Q: The target is the molybdopterin synthase sulfur carrier subunit from an unclassified Candidatus Bathyarchaeota, and the binder is a nanobody, each numbered sequentially along its chain.

Target sequence: MSKIKIKLLGTLKWAAGKEQQEIEAPESINVGELLESLAVNSSRMKSILGKNIIANSRPNMIILINEVEIGLLEGLNTDLLDGDTLTLIPTAHGG

Starting nanobody: QVQLQESGGGLVQAGGSLRLSCAASGSNLSNAPMGWYRQAPGKQREFVAISGPRTIRYAGSVKGRFTISRDNAKNTVYLQMNSLEPEDTAVYYCNVFDGLTNYWGQGTQVTVSA

Here is the predicted structure of the unmutated complex.
Amino acid sequence: MSKIKIKLLGTLKWAAGKEQQEIEAPESINVGELLESLAVNSSRMKSILGKNIIANSRPNMIILINEVEIGLLEGLNTDLLDGDTLTLIPTAHGG
Amino acid sequence: QVQLQESGGGLVQAGGSLRLSCAASGSNLSNAPMGWYRQAPGKQREFVAISGPRTIRYAGSVKGRFTISRDNAKNTVYLQMNSLEPEDTAVYYCNVFDGLTNYWGQGTQVTVSA
């Protein structure tokens, strides 16, 4: 298990009920897989995240790993490692 | 609520094979990473294998000997364990990760005798 801090801002903060938490994620999970997983048991999360996990869709969210936007890394294929901080910032509707 | 039920554990001689199964209920899990961890007596739980929606990954110690597969229609993940060694002796736990929470089965004992 890898310990990941997740920071959820804007509409995601309200959907999750808190701004940040530490989670234990499977080893070598990537950003895309984590986003798809977040939609599994929460329809509110699925509604907010759905556009950002669909292949070839224009994302409406800024996604940072350790303060670096994933577009500067490997995008949705960027691996999450032990000690990483993942920050999700909705851009269109949550401010 | 996700519930997990492992089966298929047992006692086997070194060089033998076992197939573990884990049936999941309570949610649609087709996009959730599902996998296997194990814990030997006196050791920390360690990663064995995971089947994510996009990738399959193995611990180095089991690569080439173990194969993970899943049947999304049955919400079931499998671990085929071949060429078993005494060092593979552990309780094997099924895991599902929903992006925030890990769900664990009760575990199934695998014992490999020399």

No one has measured binding here: the structures and the effects of each mutation alike come from a structure prediction model. The first mutation is R57W, in the binder's CDR2. What does it do?

A: Predicted binding is strongly reduced, so the starting sequence remains the working design. R57 hydrogen-bonds to the backbone of target S28 and rests against that residue. With W57 the model no longer settles on a binding pose. Tryptophan is bulky and uncharged, so it is probably a poor stand-in for arginine in this polar spot.

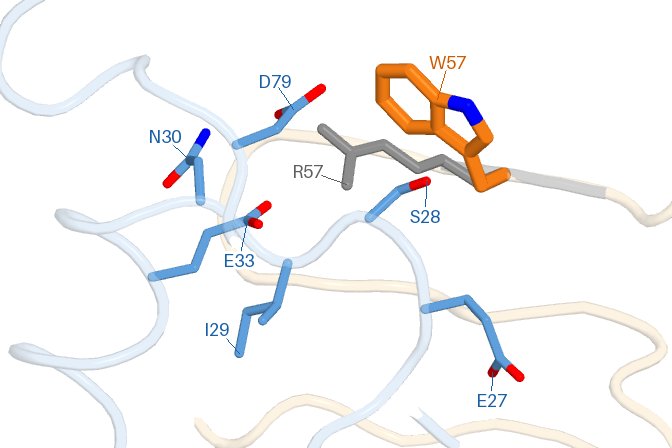
R57W modelled onto the earlier design's pose, with the old side chain in gray, the new one in orange and target residues, including S28 and E33, in blue. Throughout, dashed lines are the polar contacts of just the one model drawn; the text counts only contacts that most of the models share.

Q: Next is L29F, in CDR1. How does it fare?

A: This mutant outperforms its parent in silico, and L29F is carried forward. L29 only grazes target V40, whereas F29 sits firmly against it. Binder L100 also gains contact with target I6. Two hydrogen bonds disappear, from Y37 to target E27 and from the backbone of T55 to target E33. The larger hydrophobic side chain probably suits V40 better.

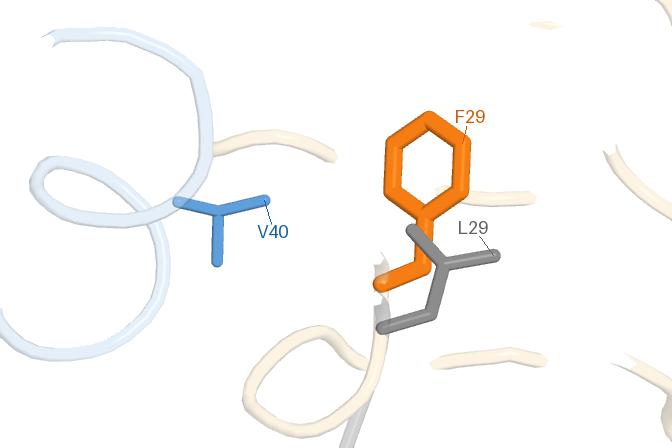
L29F beside target V40.

Q: F97S changes the middle of CDR3. What happens?

A: It is far inferior by the score, and the working design keeps F97. That phenylalanine lies against target A25, P26 and I29, a largely hydrophobic patch. Once it becomes serine, no dependable pose is predicted. A small polar side chain likely cannot replace the lost hydrophobic contact.

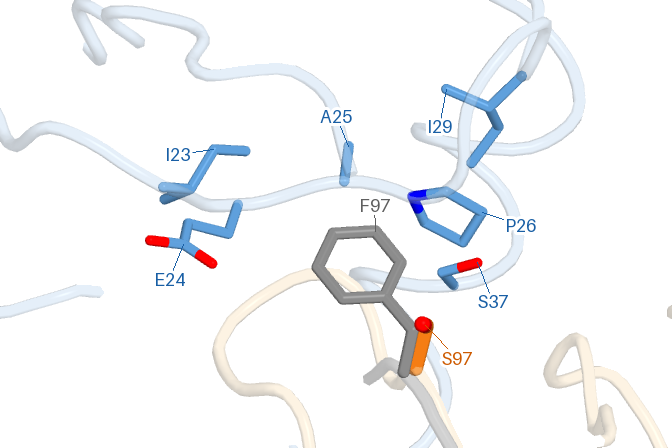
F97S modelled onto the earlier design's pose, near target A25, P26 and I29.

Q: Now two neighbouring CDR3 mutations arrive together, D98G and G99L. What is the result?

A: Predicted binding is strongly reduced, and neither mutation is kept. D98 hydrogen-bonds to target N41 and touches it closely, while G99 lies lightly near target I23, L34, S37 and L38. The model finds no reliable pose for the double mutant. This result alone cannot say which mutation does the harm.

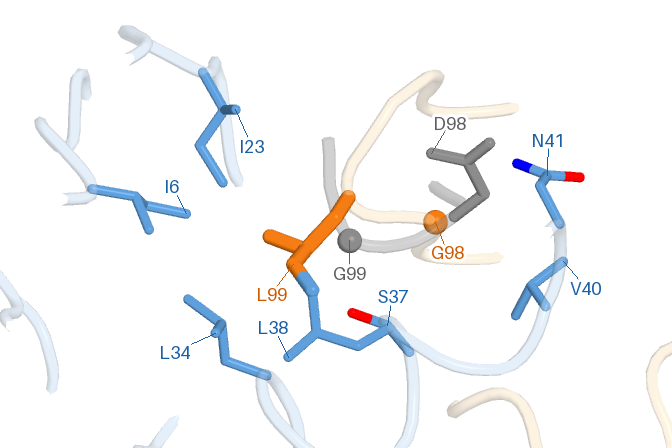
D98G and G99L near target S37, L38 and N41.

Q: Another pair: P53F in CDR2 and Y103L in CDR3. How does that mutant score?

A: It badly underperforms the working design in silico, so P53 and Y103 stay. P53 rests against target E36, and Y103 makes slight contact with target N41. The predicted pose is lost when both change. Phenylalanine offers nothing polar to the acidic E36, which may contribute, but the two mutations are not separated.

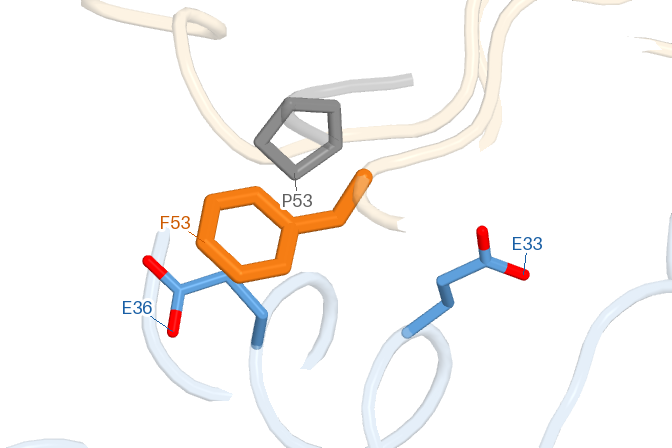
P53F near target E33 and E36.

Q: D98G is now tried alone. What does the prediction say?

A: Predicted binding is improved, and G98 joins the working design. The hydrogen bond from D98 to target N41 is gone, and G98 merely skims target S37 and L38. Meanwhile F97 extends its contact to target L34 and S37, which may more than repay the loss. Since D98G is favorable alone, G99L looks like the damaging half of the earlier pair.

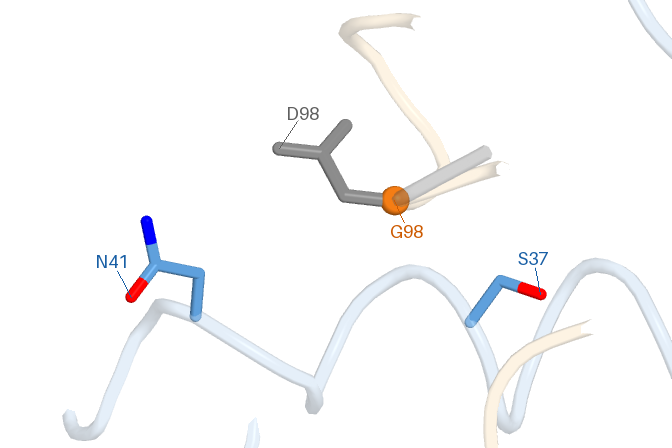
D98G near target S37 and N41.

Q: N95F places an aromatic residue near the start of CDR3. Does it matter?

A: Predicted binding is essentially unchanged, and N95 is retained. N95 hardly meets target M1, while F95 presses against both M1 and P26. However, framework residue W104 gives up its own contact with M1. The new contact may simply replace the old one.

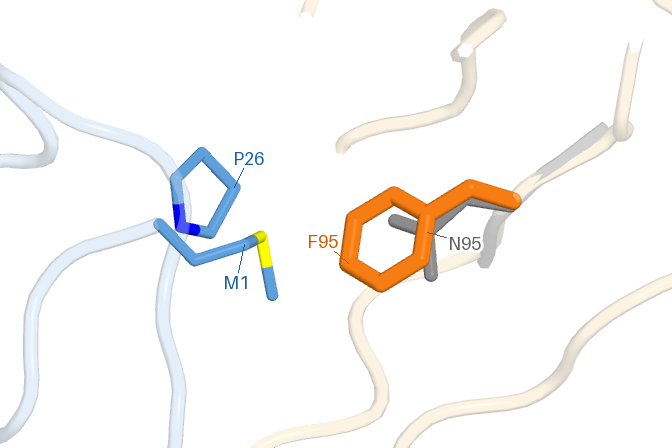
N95F near target M1 and P26.

Q: And N95Y, at the same position?

A: It too leaves the score about where it was, so N95 stays. Y95 reaches target M1 and P26 much as phenylalanine did, and W104 again loses M1. L100 also lets go of target I6. As before, gains and losses appear to offset each other.

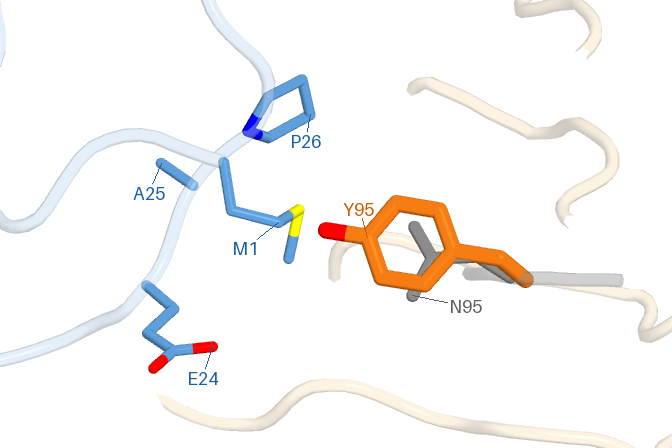
N95Y near target M1, E24, A25 and P26.

Q: P33V in CDR1 is combined with N95L in CDR3. Where does this mutant land?

A: It is superior by the score, and both mutations enter the working design. P33 is only loosely near target I29 and S37; V33 now leans on target E33. L95 contacts target M1 where N95 hardly did. Y37 regains its hydrogen bond to target E27, and the F97 backbone forms one with target S37. The improvement belongs to the pair, as neither mutation is tested alone.

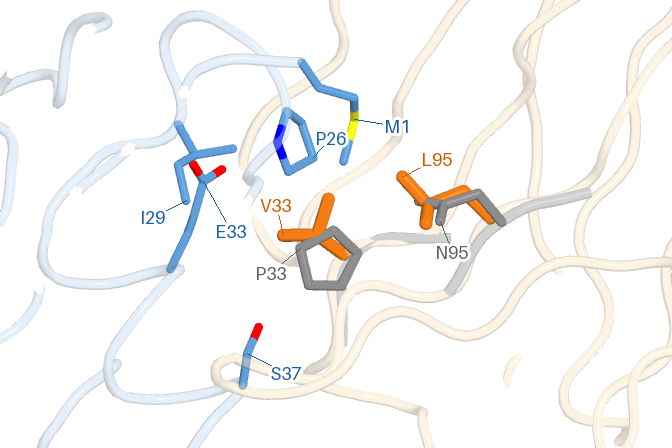
P33V and N95L near target M1, P26, I29, E33 and S37.

Q: G99S adds a small polar side chain in CDR3. What follows?

A: Predicted binding is reduced, and G99 is kept. S99 gains a backbone-to-backbone hydrogen bond with target S37, and its side chain bonds to the backbone of target V40. Binder S27 and Y37 also pick up hydrogen bonds, to target N41 and the E27 backbone, and P53 meets target E36. But L95 leaves target M1, F97 leaves L34 and L100 leaves L8. The lost hydrophobic contact may outweigh the added polar bonds.

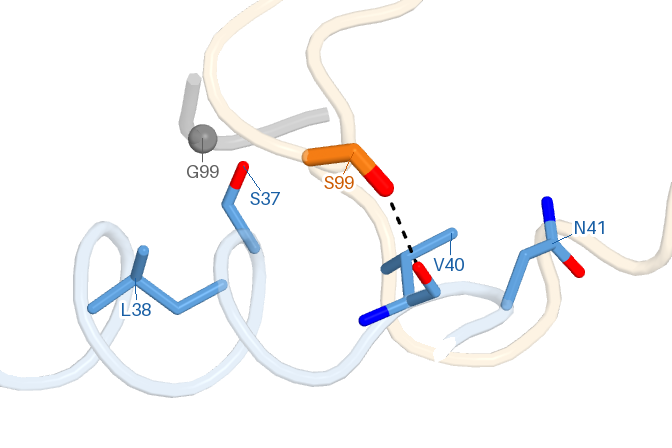
G99S near target S37, L38, V40 and N41.

Q: R54N shortens a charged side chain in CDR2. What is its effect?

A: Predicted binding is unchanged, so the working design still has R54. In this pose R54 lies against target I54, and N54 scarcely reaches it. That contact seems to count for little.

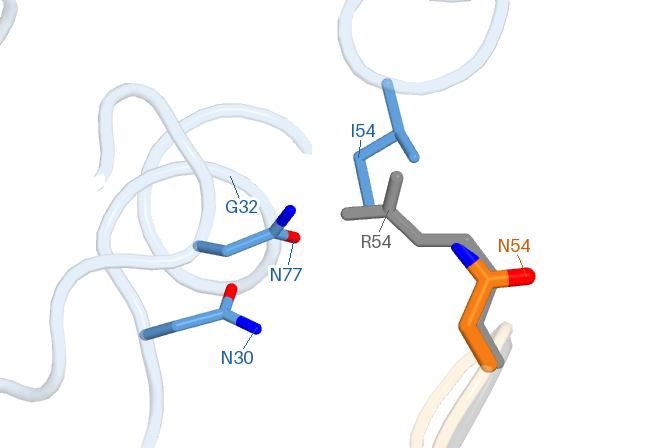
R54N near target N30, G32, I54 and N77.

Q: Two large CDR3 residues change together in F97W and L100T. How does the mutant do?

A: It is far inferior by the score, and F97 and L100 both stay. W97 keeps the contacts with target A25, P26, I29, L34 and S37 and adds a hydrogen bond to the E24 backbone, but the bond from the residue 97 backbone to S37 goes. L100 rests on target I6, L8 and L38, whereas T100 only brushes Q21, I23 and L38. Hydrogen bonds from N102 to the E24 backbone and from Y103 to N41 vanish too, despite new CDR2 contacts with target G32 and E33. Threonine's smaller, more polar side chain is a plausible weak point, though the pair leaves this unproven.

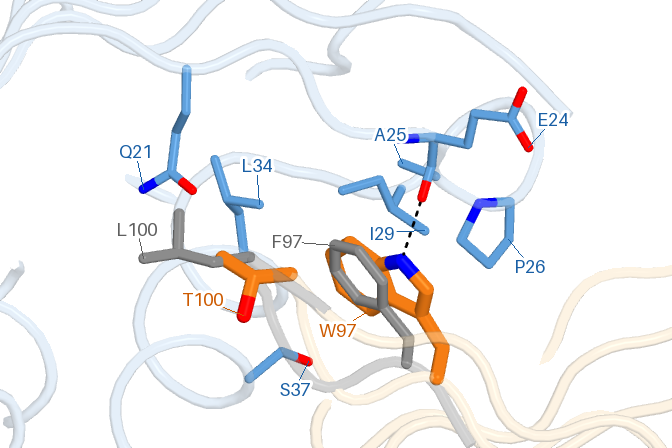
F97W and L100T near target Q21, E24, A25, P26, I29, L34 and S37.

Q: G99N and N102S are both in CDR3. What do they do together?

A: The score barely moves, and neither is adopted. N99 forms a backbone-to-backbone hydrogen bond with target S37, and S102 preserves the bond that N102 makes to the E24 backbone. Y37 gains contact with target E27, while V33 shifts from target E33 to I29. F97 loses its contact with L34 and its backbone bond to S37. The polar role of residue 102 survives, which may help explain the small effect.

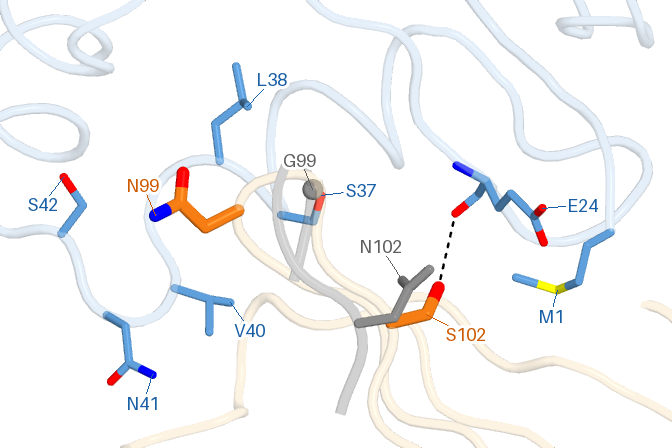
G99N and N102S near target M1, E24, S37, V40 and N41.

Q: I50F in CDR2 comes with N102R in CDR3. What is predicted?

A: Predicted binding is strongly reduced, and both mutations are dropped. I50 touches target P26; F50 moves to I29 and E33. R102 keeps the hydrogen bond to the E24 backbone, adds a salt bridge with E24 and covers M1, A25 and P26. Yet the whole pose shifts, and Y37 and T55 lose hydrogen bonds to target E27 and E33. The added contacts do not explain the poor score, and the pair cannot be untangled.

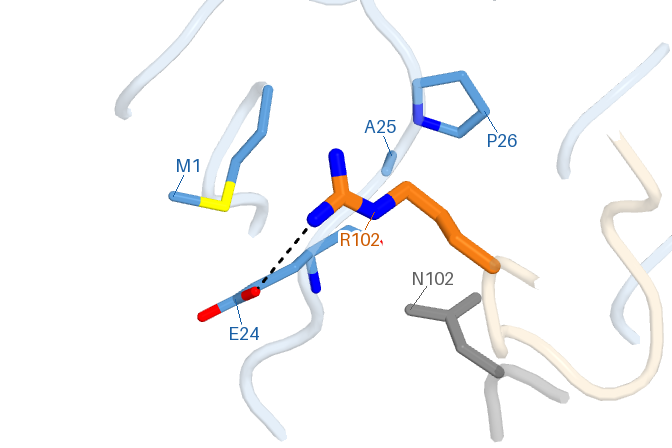
N102R near target M1, E24, A25 and P26.

Q: G99I puts a branched hydrophobic residue in CDR3. Does the mutant hold up?

A: No; it greatly underperforms in silico, and G99 remains. The glycine sits lightly beside target I23, S37 and L38, but with I99 the model cannot place the binder with confidence. There is probably little room here for a bulky side chain, in keeping with the earlier G99L pair.

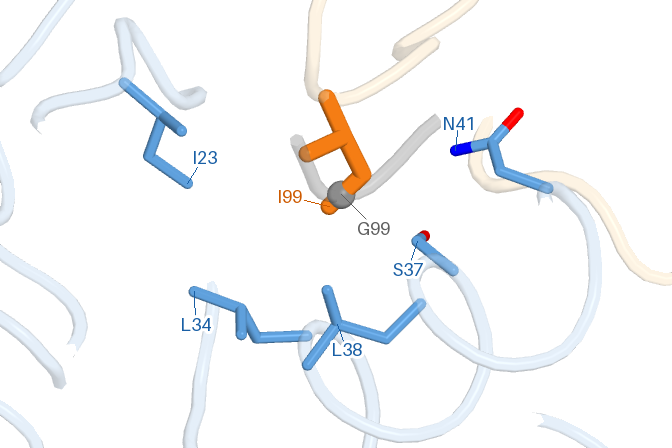
G99I near target I23, L34, S37, L38 and N41.

Q: S27G in CDR1 is paired with G98R in CDR3. What is the outcome?

A: Predicted binding is improved, and both mutations are carried forward. S27 only skirts target V40 and N41, and G27 has no lasting contact. R98 lies along V40, where G98 merely neared S37 and L38. V33 gains target I29, and Y37 and F47 gain contact with E27. In exchange, L95 leaves M1, L100 leaves L8 and the F97 backbone bond to S37 is lost. The reach of R98 may help, but the pair shares the credit.

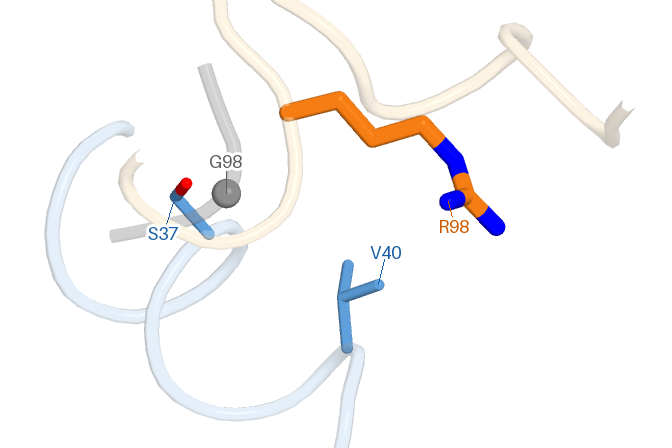
G98R near target S37 and V40.

Q: Which design finishes best?

A: The last mutant does. It carries S27G, L29F, P33V, N95L and D98R relative to the start, and is far superior to it by the score.

Best design: QVQLQESGGGLVQAGGSLRLSCAASGGNFSNAVMGWYRQAPGKQREFVAISGPRTIRYAGSVKGRFTISRDNAKNTVYLQMNSLEPEDTAVYYCLVFRGLTNYWGQGTQVTVSA

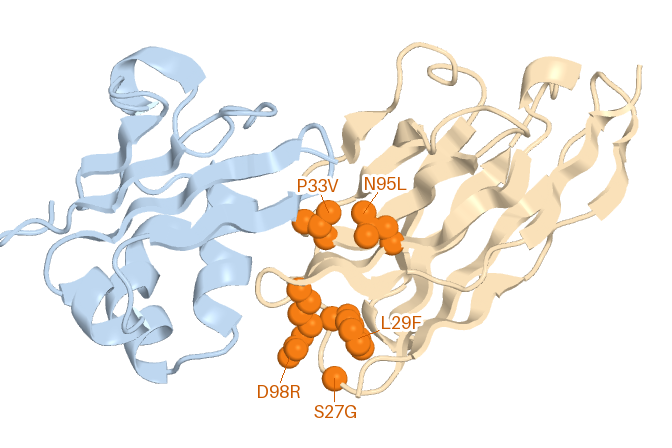
The whole final complex, with the target in pale blue, the binder in pale orange and the side chains that differ from the start as orange spheres.

Q: So what does this target want from a binder?

A: The predictions favor a hydrophobic CDR3 core. F97 fills the patch formed by target I23, A25, P26, I29 and L34, and serine fails there. L100 covers I6, I23 and L38; its swap to threonine scored badly, but only alongside F97W. Position 99 favors glycine: serine is worse, asparagine is tolerated alongside N102S, and leucine or isoleucine should be avoided.

Around that core, polar partners matter. R57 bonds to the S28 backbone and, in the final model, pairs with the acidic E33; tryptophan is a poor substitute. R54 pairs with E36 in that model, though asparagine cost nothing in an earlier one. Residue 102 needs a modest polar side chain that can reach the E24 backbone, as asparagine and serine both do.

At the edges, phenylalanine at 29 suits V40. Valine at 33 with leucine at 95 is favored as a pair, while aromatics at 95 add nothing. Position 98 does not need aspartate: glycine scores better, and arginine better still when paired with S27G. Changes at 50 and 53 were tested only in failed pairs, so keeping I50 and P53 is the cautious choice.